# Changing an antibody Fv against a bacterial DUF4258 domain-containing protein

Target, a bacterial DUF4258 domain-containing protein (possibly one domain of it): MQIVWTKHAQERQQQWEERLRITREEVEAALTNPQQIIVEDDVLVAQIKRGNGLLRVPFVEIGKTRRILTLYWTNQVKRYWQENTDES

Starting Fv, with heavy chain (HC) and light chain (LC) each numbered sequentially: VH: QVQLVQSGAEVKKPGASVKVSCKASGYTFTEYYMHWVRQAPGQGLEWMGYIEAENGDTNYHQNFKDRVTMTRDTSISTAYMELSRLRSDDTAVYYCARGNKNMYFPIGFNPWGQGTTVTVSS VL: DIVMSQSPSSLSASVGDRVTITCKSSQSLYDDGIDLNKLAWYQQKPGKSPKLLIYWAVIRKSGVPDRFSGSGSGTDFTLTISSLQPEDFATYYCQQYYDGFTFGQGTKLEIK

Folding the sequences together gives this model.
Amino acid sequence: MQIVWTKHAQERQQQWEERLRITREEVEAALTNPQQIIVEDDVLVAQIKRGNGLLRVPFVEIGKTRRILTLYWTNQVKRYWQENTDES
Amino acid sequence: QVQLVQSGAEVKKPGASVKVSCKASGYTFTEYYMHWVRQAPGQGLEWMGYIEAENGDTNYHQNFKDRVTMTRDTSISTAYMELSRLRSDDTAVYYCARGNKNMYFPIGFNPWGQGTTVTVSS
Amino acid sequence: DIVMSQSPSSLSASVGDRVTITCKSSQSLYDDGIDLNKLAWYQQKPGKSPKLLIYWAVIRKSGVPDRFSGSGSGTDFTLTISSLQPEDFATYYCQQYYDGFTFGQGTKLEIK
Repeated sequence: MQIVWTKHAQERQQQWEERLRITREEVEAALTNPQQIIVEDDVLVAQIKRGNGLLRVPFVEIGKTRRILTLYWTNQVKRYWQENTDES
Repeated sequence: QVQLVQSGAEVKKPGASVKVSCKASGYTFTEYYMHWVRQAPGQGLEWMGYIEAENGDTNYHQNFKDRVTMTRDTSISTAYMELSRLRSDDTAVYYCARGNKNMYFPIGFNPWGQGTTVTVSS
Repeated sequence: DIVMSQSPSSLSASVGDRVTITCKSSQSLYDDGIDLNKLAWYQQKPGKSPKLLIYWAVIRKSGVPDRFSGSGSGTDFTLTISSLQPEDFATYYCQQYYDGFTFGQGTKLEIK
């Protein structure tokens, strides 16, 4: 699997690194070993628990490549975390 | 499953108005835009405008701005499009179509309603 | 408005053929923030509503057969059907969503 960073995602990663020390390596790990992958608006979202929240990484697949659209951290675990996902 | 179900066919005279409904199910209605697109017989697709389901904000194409009104009722997950001062060239199939709210990740329109035929004749 | 021009307006082809349909926009649809183009392709069968096939010019919507592919960038885009099936005879539309929303005039694909 190849990972490609969009310009927007690179800018967001730098902002989140300043705020919460979310590194480029963490974001790539979330794509290679996600705890959950959620489908939102036909876009895939890799998510992992991080601290008291979630690191969420929206992406698309083009062939063998995962292209990162953006990323963010949220404390809204109940909103996004799937307790009984049938998709795994 | 995500569905958009539209109201039935309408026959109108010139000068009248028509109001088409579009009931959404299978998703959180307030998280999306609802677009309206029409198609005259034998012709292509013409975008008319959208409404943001959450707050009711609208954006109309210039060709329809003076005659179209888009509304919604979030309690029944339903969008409406009203076209006034109808002319014979407003005869078309009118579609609602869902668009994602996040304009950073637009994916086009999915799904579409089944269409509502509006016939305007004297 | 961004004008979308499709070519050809119609074509006849046989089952198993490879078909290309082109779409040109009056200005670039490229979004440098996501490094993708804001263009969609739709299929419409007679009497039916349009069906989304491709978004961002190159991404196949889930459930769409892999014989459909999109390519192109900037102002020039192509939909390719690698081996036509009987169910693929329809009208195809491109759509820009870079600034406003406009459709190409359509390409009718008929059985030869």

All structures and binding outcomes here were predicted by computation, not measured.

Trial 1. Following LC L36Q and LC K61H, predicted binding was impaired, so the starting design remained the current lead. LC L36, in CDR-L1, had rested against target R67, while LC K61, in CDR-L2, had only grazed target D42. The variant could not be placed confidently on the target, leaving its contacts unknown. Leucine may suit the hydrocarbon stem of an arginine better than polar glutamine does, but the two changes were not tested separately.

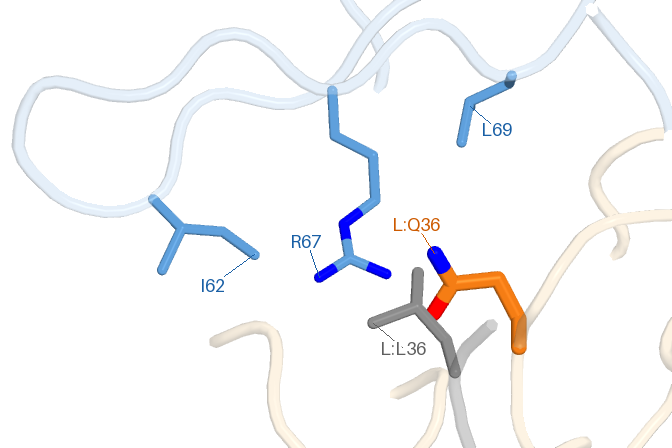
LC L36Q with target I62, R67 and L69, showing the old side chain in gray, the new one in orange and the target's residues in blue. Here and below, any dashes link polar atoms that lie close in one sampled model; the text goes by what most predictions agree on, which may be fewer bonds.

Trial 2. HC F105Y and LC D99S produced tighter predicted binding than the current lead, and both were carried forward. In CDR-H3, HC F105 had lain against target L69 and T70, whereas the tyrosine lay against target V43 and P58. The added hydroxyl may have favored a different resting place for the ring. LC position 99, in CDR-L3, made no lasting target contact before or after, although removing its charge could have mattered indirectly. The gain came despite the loss of a backbone hydrogen bond between LC D35 and target R67.

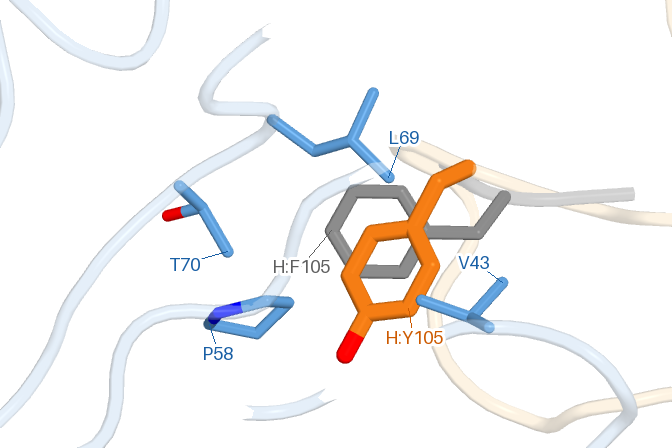
HC F105Y with target V43, P58, L69 and T70.

Trial 3. HC E31D, N102L and N110D sent predicted binding down against the current lead and were dropped. HC position 31, in CDR-H1, kept its salt bridge to target R79 with the shorter acid. HC positions 102 and 110, in CDR-H3, had no consistent target contact in either form. HC K101 even gained a salt bridge to target E40, so the contacts did not explain the loss.

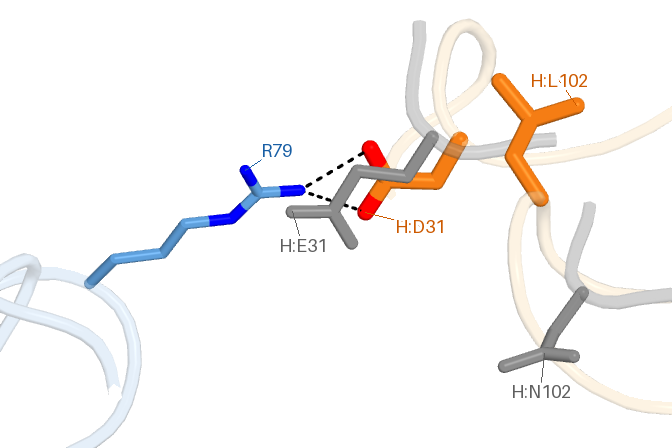
HC E31D and N102L with target R79.

Trial 4. The variant with LC L36D, Y55F and S62D was predicted to bind far worse than the current lead and was set aside. LC L36 had leaned on target R67. Framework residue LC Y55 had lain against target D42 and hydrogen-bonded to its backbone, and LC S62, in CDR-L2, had also hydrogen-bonded to that aspartate. No reliable bound structure emerged for the variant. Phenylalanine lacks tyrosine's hydroxyl, and an aspartate at LC 62 could repel target D42, so disruption of this polar site was a plausible cause, as was the loss of the leucine.

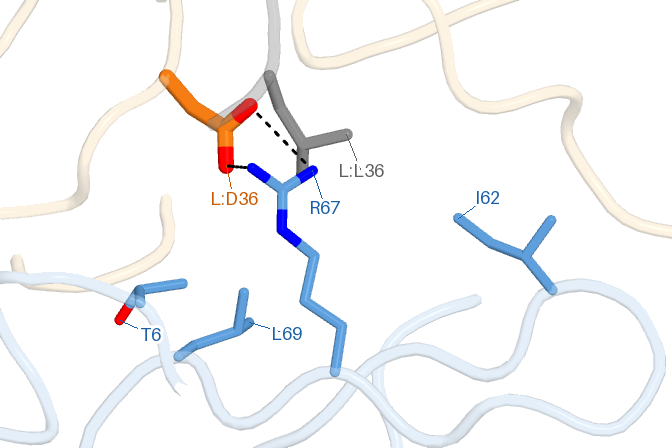
LC L36D with target T6, I62, R67 and L69.

Trial 5. With HC Y104P and LC I59F, predicted affinity stayed about the same, and the current lead was kept. HC Y104, in CDR-H3, had contacted target H8, and the proline contacted both target H8 and T70. In CDR-L2, LC I59 had met target I62, and the larger phenylalanine reached target V60 as well. At target R67, LC D35 regained its backbone hydrogen bond but lost its salt bridge, and LC L36 lost its contact. These gains and losses may have roughly cancelled.

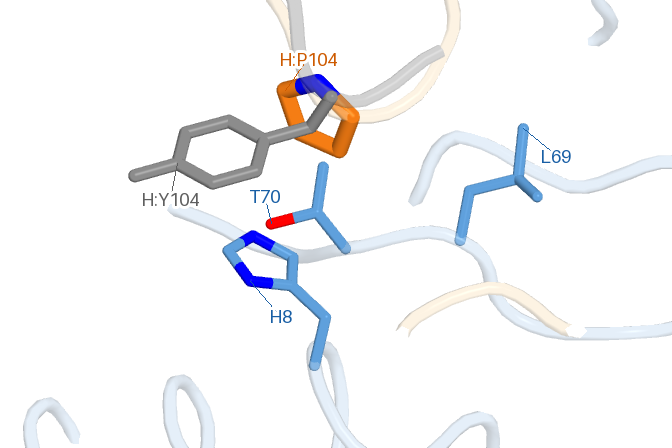
HC Y104P with target H8, L69 and T70.

Trial 6. Following LC I34R, D35G and K61G, predicted binding was severely impaired, and the current lead stood. LC I34 had brushed target T6, R67 and L69. In the current lead, LC D35 and LC K61 lay against target R67 and D42 respectively, each forming a salt bridge. The variant's placement was too uncertain to read contacts from, but glycine has no side chain to make either bridge. The new arginine may also have brought unwelcome positive charge near target R67.

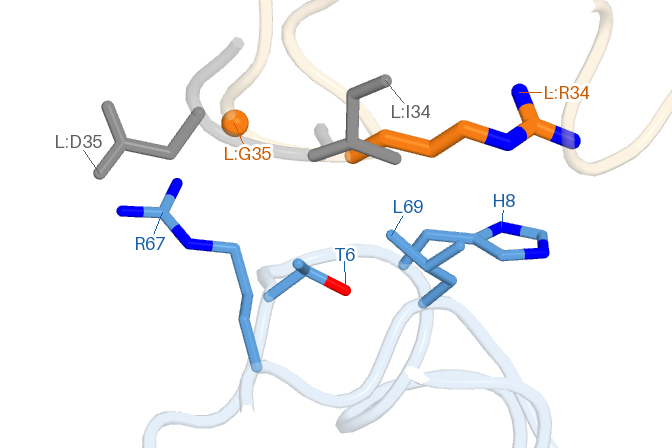
LC I34R and D35G with target T6, H8, R67 and L69.

Trial 7. HC E31K and Y105F produced looser predicted binding than the current lead, and neither was kept. At HC 31, the salt bridge to target R79 gave way to a lysine close to that arginine, pairing like charges. The restored HC F105 left target V43 and P58 and returned to target L69 and T70. Charge repulsion was a likely contributor, although its effect could not be separated from that of the ring's move.

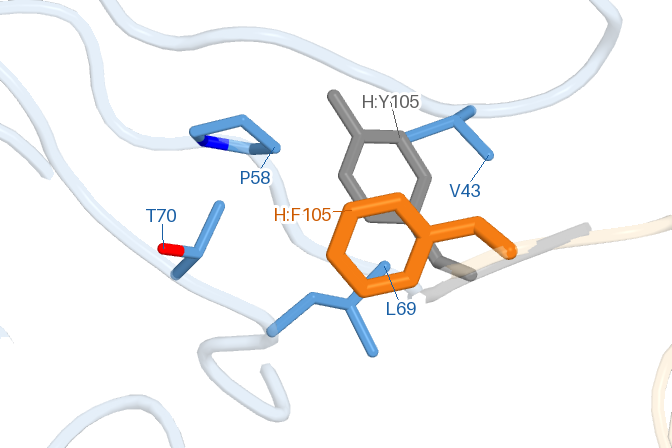
HC Y105F with target V43, P58, L69 and T70.

Trial 8. HC E31K and Y104D took predicted binding below that of the current lead and were discarded. Neither new residue held a stable contact, so the salt bridge to target R79 and the tyrosine's contact with target H8 both disappeared. HC R98, in CDR-H3, also lost its salt bridge to target D41. A short, charged aspartate was probably a poor substitute for a ring lying against histidine, but any of these losses could have contributed.

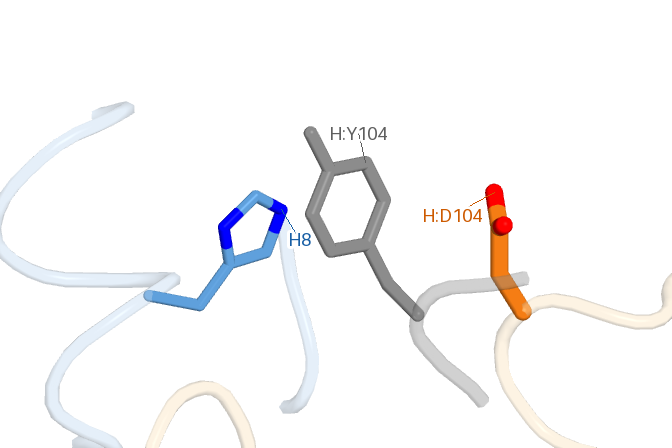
HC Y104D with target H8.

Trial 9. The variant with HC E31K, HC N100P and LC D32P was predicted to bind worse than the current lead, which stayed in place. Lysine again replaced the salt bridge to target R79 with a nearby like charge. HC N100, in CDR-H3, had skimmed target D41, and the proline made no lasting contact. In CDR-L1, LC position 32 touched target K7 only lightly in either form. Every variant with HC K31 had now lost, consistent with a preference for an acid there, though the lysine never came alone.

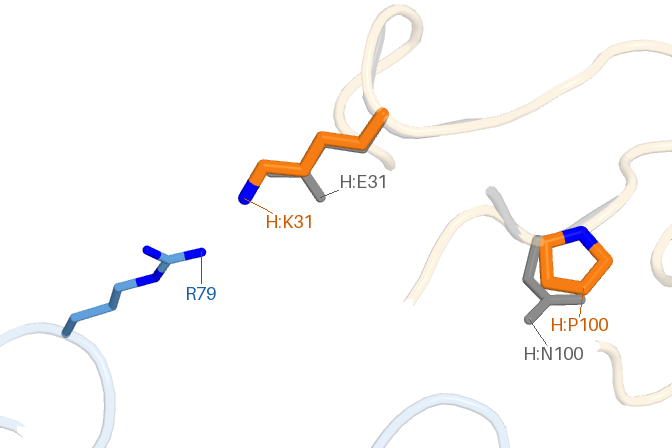
HC E31K and N100P with target R79, with the old binder laid onto the new pose.

Trial 10. With HC M103Y, HC Y105V and LC W56V, predicted affinity improved over the current lead, and all three were carried forward. HC position 103 made no steady contact as either residue. HC V105 kept the tyrosine's contact with target V43 but not with target P58. LC W56, in CDR-L2, had covered target V43, V60 and L69, while the valine engaged none of them. Elsewhere, HC I107 gained contact with target V43, HC R98 settled against target D41, and HC N110 hydrogen-bonded to that aspartate as HC Y32 lost its own bond to it. Removing two bulky rings may have let CDR-H3 sit more snugly.

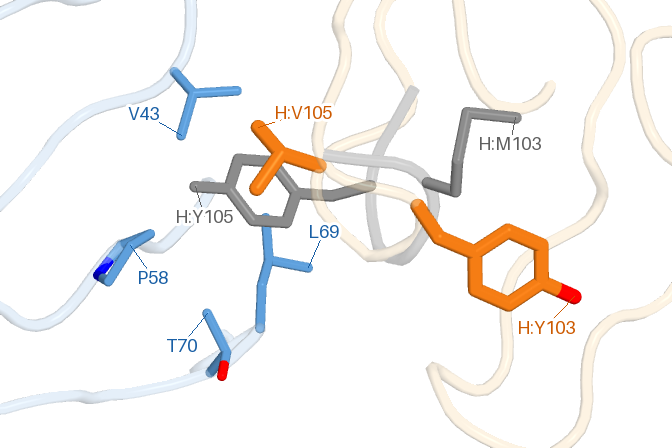
HC Y105V and M103Y with target V43, P58, L69 and T70.

Trial 11. Following HC E31D and Y104P, predicted binding was impaired relative to the current lead, and both were dropped. HC E31 had lain along target R79 in a salt bridge, but the aspartate scarcely reached it. At HC 104, proline contacted target L69 instead of H8. HC V105 also shifted from target V43 to L69, and the close contacts of HC I107 with target V43 and HC R98 with target D41 were lost. Hydrogen bonds returned between HC Y32 and target D41 and between LC D35 and target R67. Proline, apparently tolerated in trial 5, may have fitted the remodelled CDR-H3 less well.

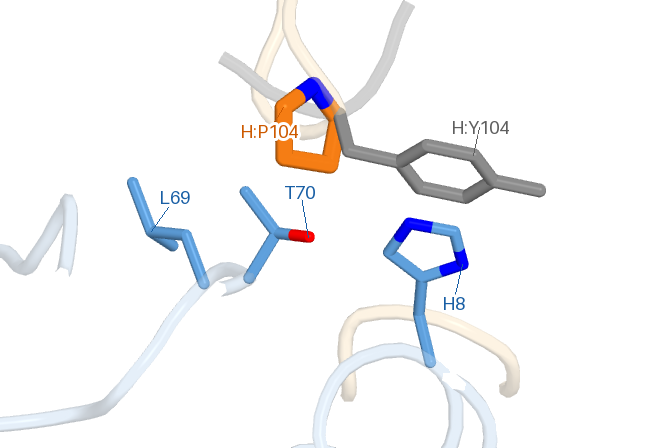
HC Y104P with target H8, L69 and T70.

Trial 12. HC E31D and LC V58I produced much tighter predicted binding, and this variant became the current lead. HC D31 preserved the salt bridge to target R79. In CDR-L2, LC V58 had made no steady contact, whereas isoleucine, one carbon larger, reached the nonpolar side chain of target I62. LC D35 also recovered its backbone hydrogen bond to target R67. Since HC E31D had appeared in two losing variants, the new hydrophobic contact was the likelier source of the gain, though no variant isolated it.

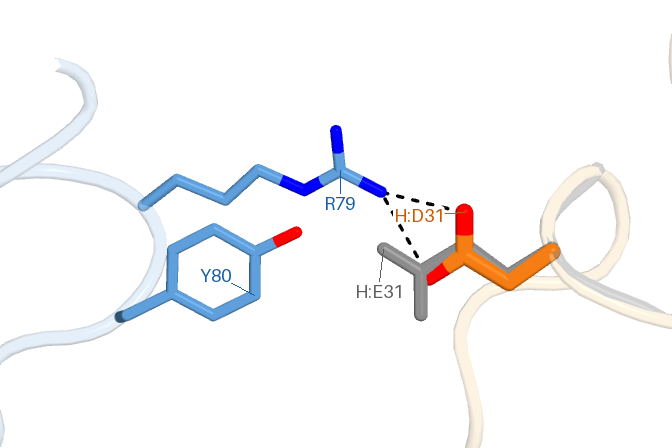
HC E31D with target R79 and Y80.

Trial 13. HC Y32N and Y104K sent predicted binding sharply down against the current lead and were not kept. HC Y32, in CDR-H1, had rested on target D41, which the smaller asparagine only grazed. HC K104 still contacted target H8, though with a flexible, charged chain in place of a ring. HC R98, HC I107 and LC I34 lost their packing against target D41, V43 and T6 respectively. A new contact between HC V105 and target L69 and a salt bridge between LC D35 and target R67 evidently did not compensate. One or both tyrosines may have helped position the surrounding loops.

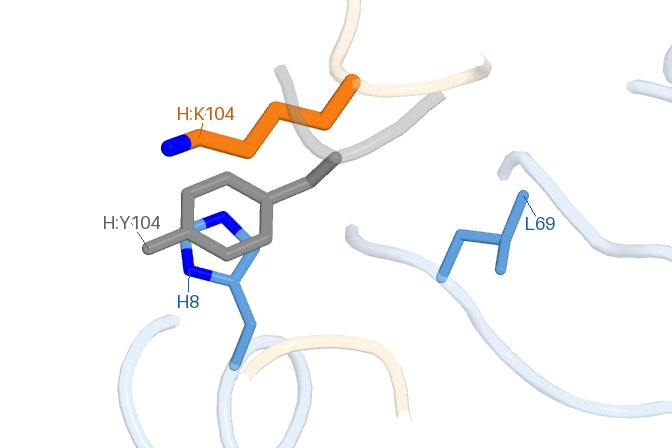
HC Y104K with target H8 and L69.

Trial 14. The variant with LC G33S and I59F was predicted to bind far worse than the current lead and was set aside. Serine kept the glycine's backbone-to-backbone hydrogen bonding with target K7 and H8, and phenylalanine kept the isoleucine's contacts with target V60 and I62. However, neighboring LC I34 lost its contact with target T6 and its backbone hydrogen bond to target R67. HC R98 no longer lay against target D41, although HC Y32 regained a hydrogen bond there. Because LC I59F had been part of a neutral variant in trial 5, serine may have disturbed CDR-L1, but phenylalanine could also have fitted poorly beside the newer LC I58.

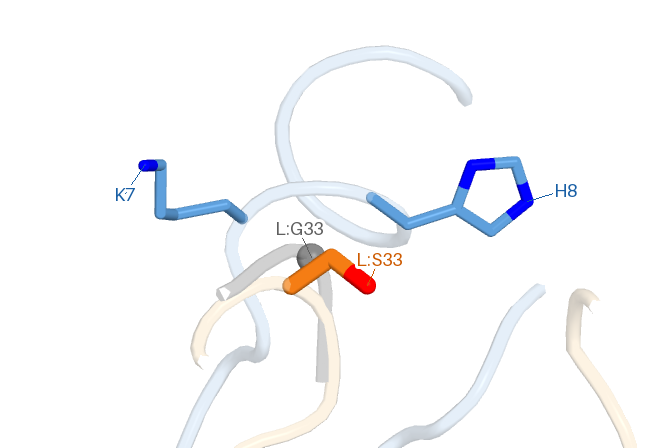
LC G33S with target K7 and H8.

Trial 15. With HC N55S, LC K38N and LC V56W, predicted affinity was greatly diminished, and the current lead was retained. HC position 55, in CDR-H2, and LC position 38, in CDR-L1, had no lasting target contact before or after. Unlike the valine, the restored LC W56 reached target V60 and L69, and HC Y32 again hydrogen-bonded to target D41. Yet HC R98, HC I107 and LC I34 lost their close fit against target D41, V43 and T6 respectively. This partly reversed trial 10, suggesting that tryptophan made its own contacts at the expense of others.

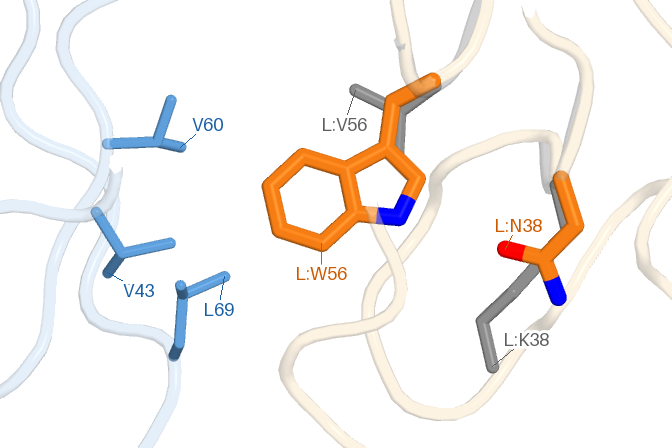
LC V56W and K38N with target V43, V60 and L69.

The best design overall came from trial 12. It had a confidently modelled interface and was predicted to bind far better than the start, from which it differed by HC E31D, M103Y and F105V and LC W56V, V58I and D99S.

Final sequence: VH: QVQLVQSGAEVKKPGASVKVSCKASGYTFTDYYMHWVRQAPGQGLEWMGYIEAENGDTNYHQNFKDRVTMTRDTSISTAYMELSRLRSDDTAVYYCARGNKNYYVPIGFNPWGQGTTVTVSS VL: DIVMSQSPSSLSASVGDRVTITCKSSQSLYDDGIDLNKLAWYQQKPGKSPKLLIYVAIIRKSGVPDRFSGSGSGTDFTLTISSLQPEDFATYYCQQYYSGFTFGQGTKLEIK

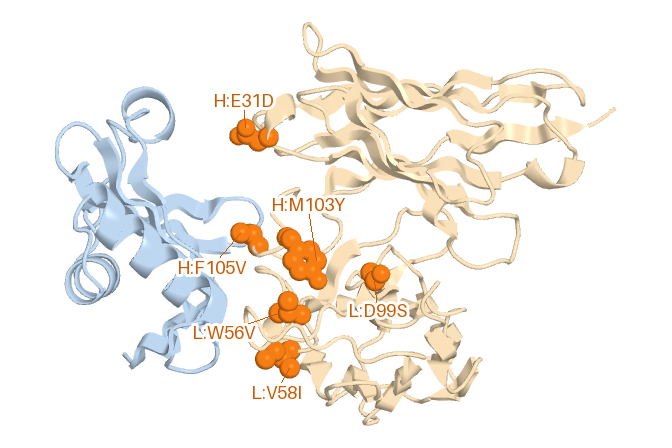
The final complex, with the target in pale blue, the binder in pale orange and the side chains that differ from the start as orange spheres.

Because every trial combined changes, the preferences at single positions remained inferences. On the heavy chain, the predictions favored an acid at HC 31 facing target R79, and tyrosines at HC 32 and 104 against target D41 and H8. They also favored arginine at HC 98, paired closely with target D41, and branched nonpolar residues, HC V105 and I107, against target V43.

On the light chain, they favored a small residue at LC 56 and isoleucines at LC 58 and 59 for the hydrophobic patch of target V60 and I62. The hydroxyl-bearing LC Y55 and S62 suited target D42. CDR-L1 fared best unchanged, with LC G33 bonding to the backbone of target K7 and H8, and LC I34, D35 and L36 gathered around target R67.

The predictions argued against like charges near target R79, R67 or D42, polar replacements for LC L36, and tryptophan at LC 56. They also disfavored variants that kept or added a local contact while loosening the fit of CDR-H3 against target D41 and V43.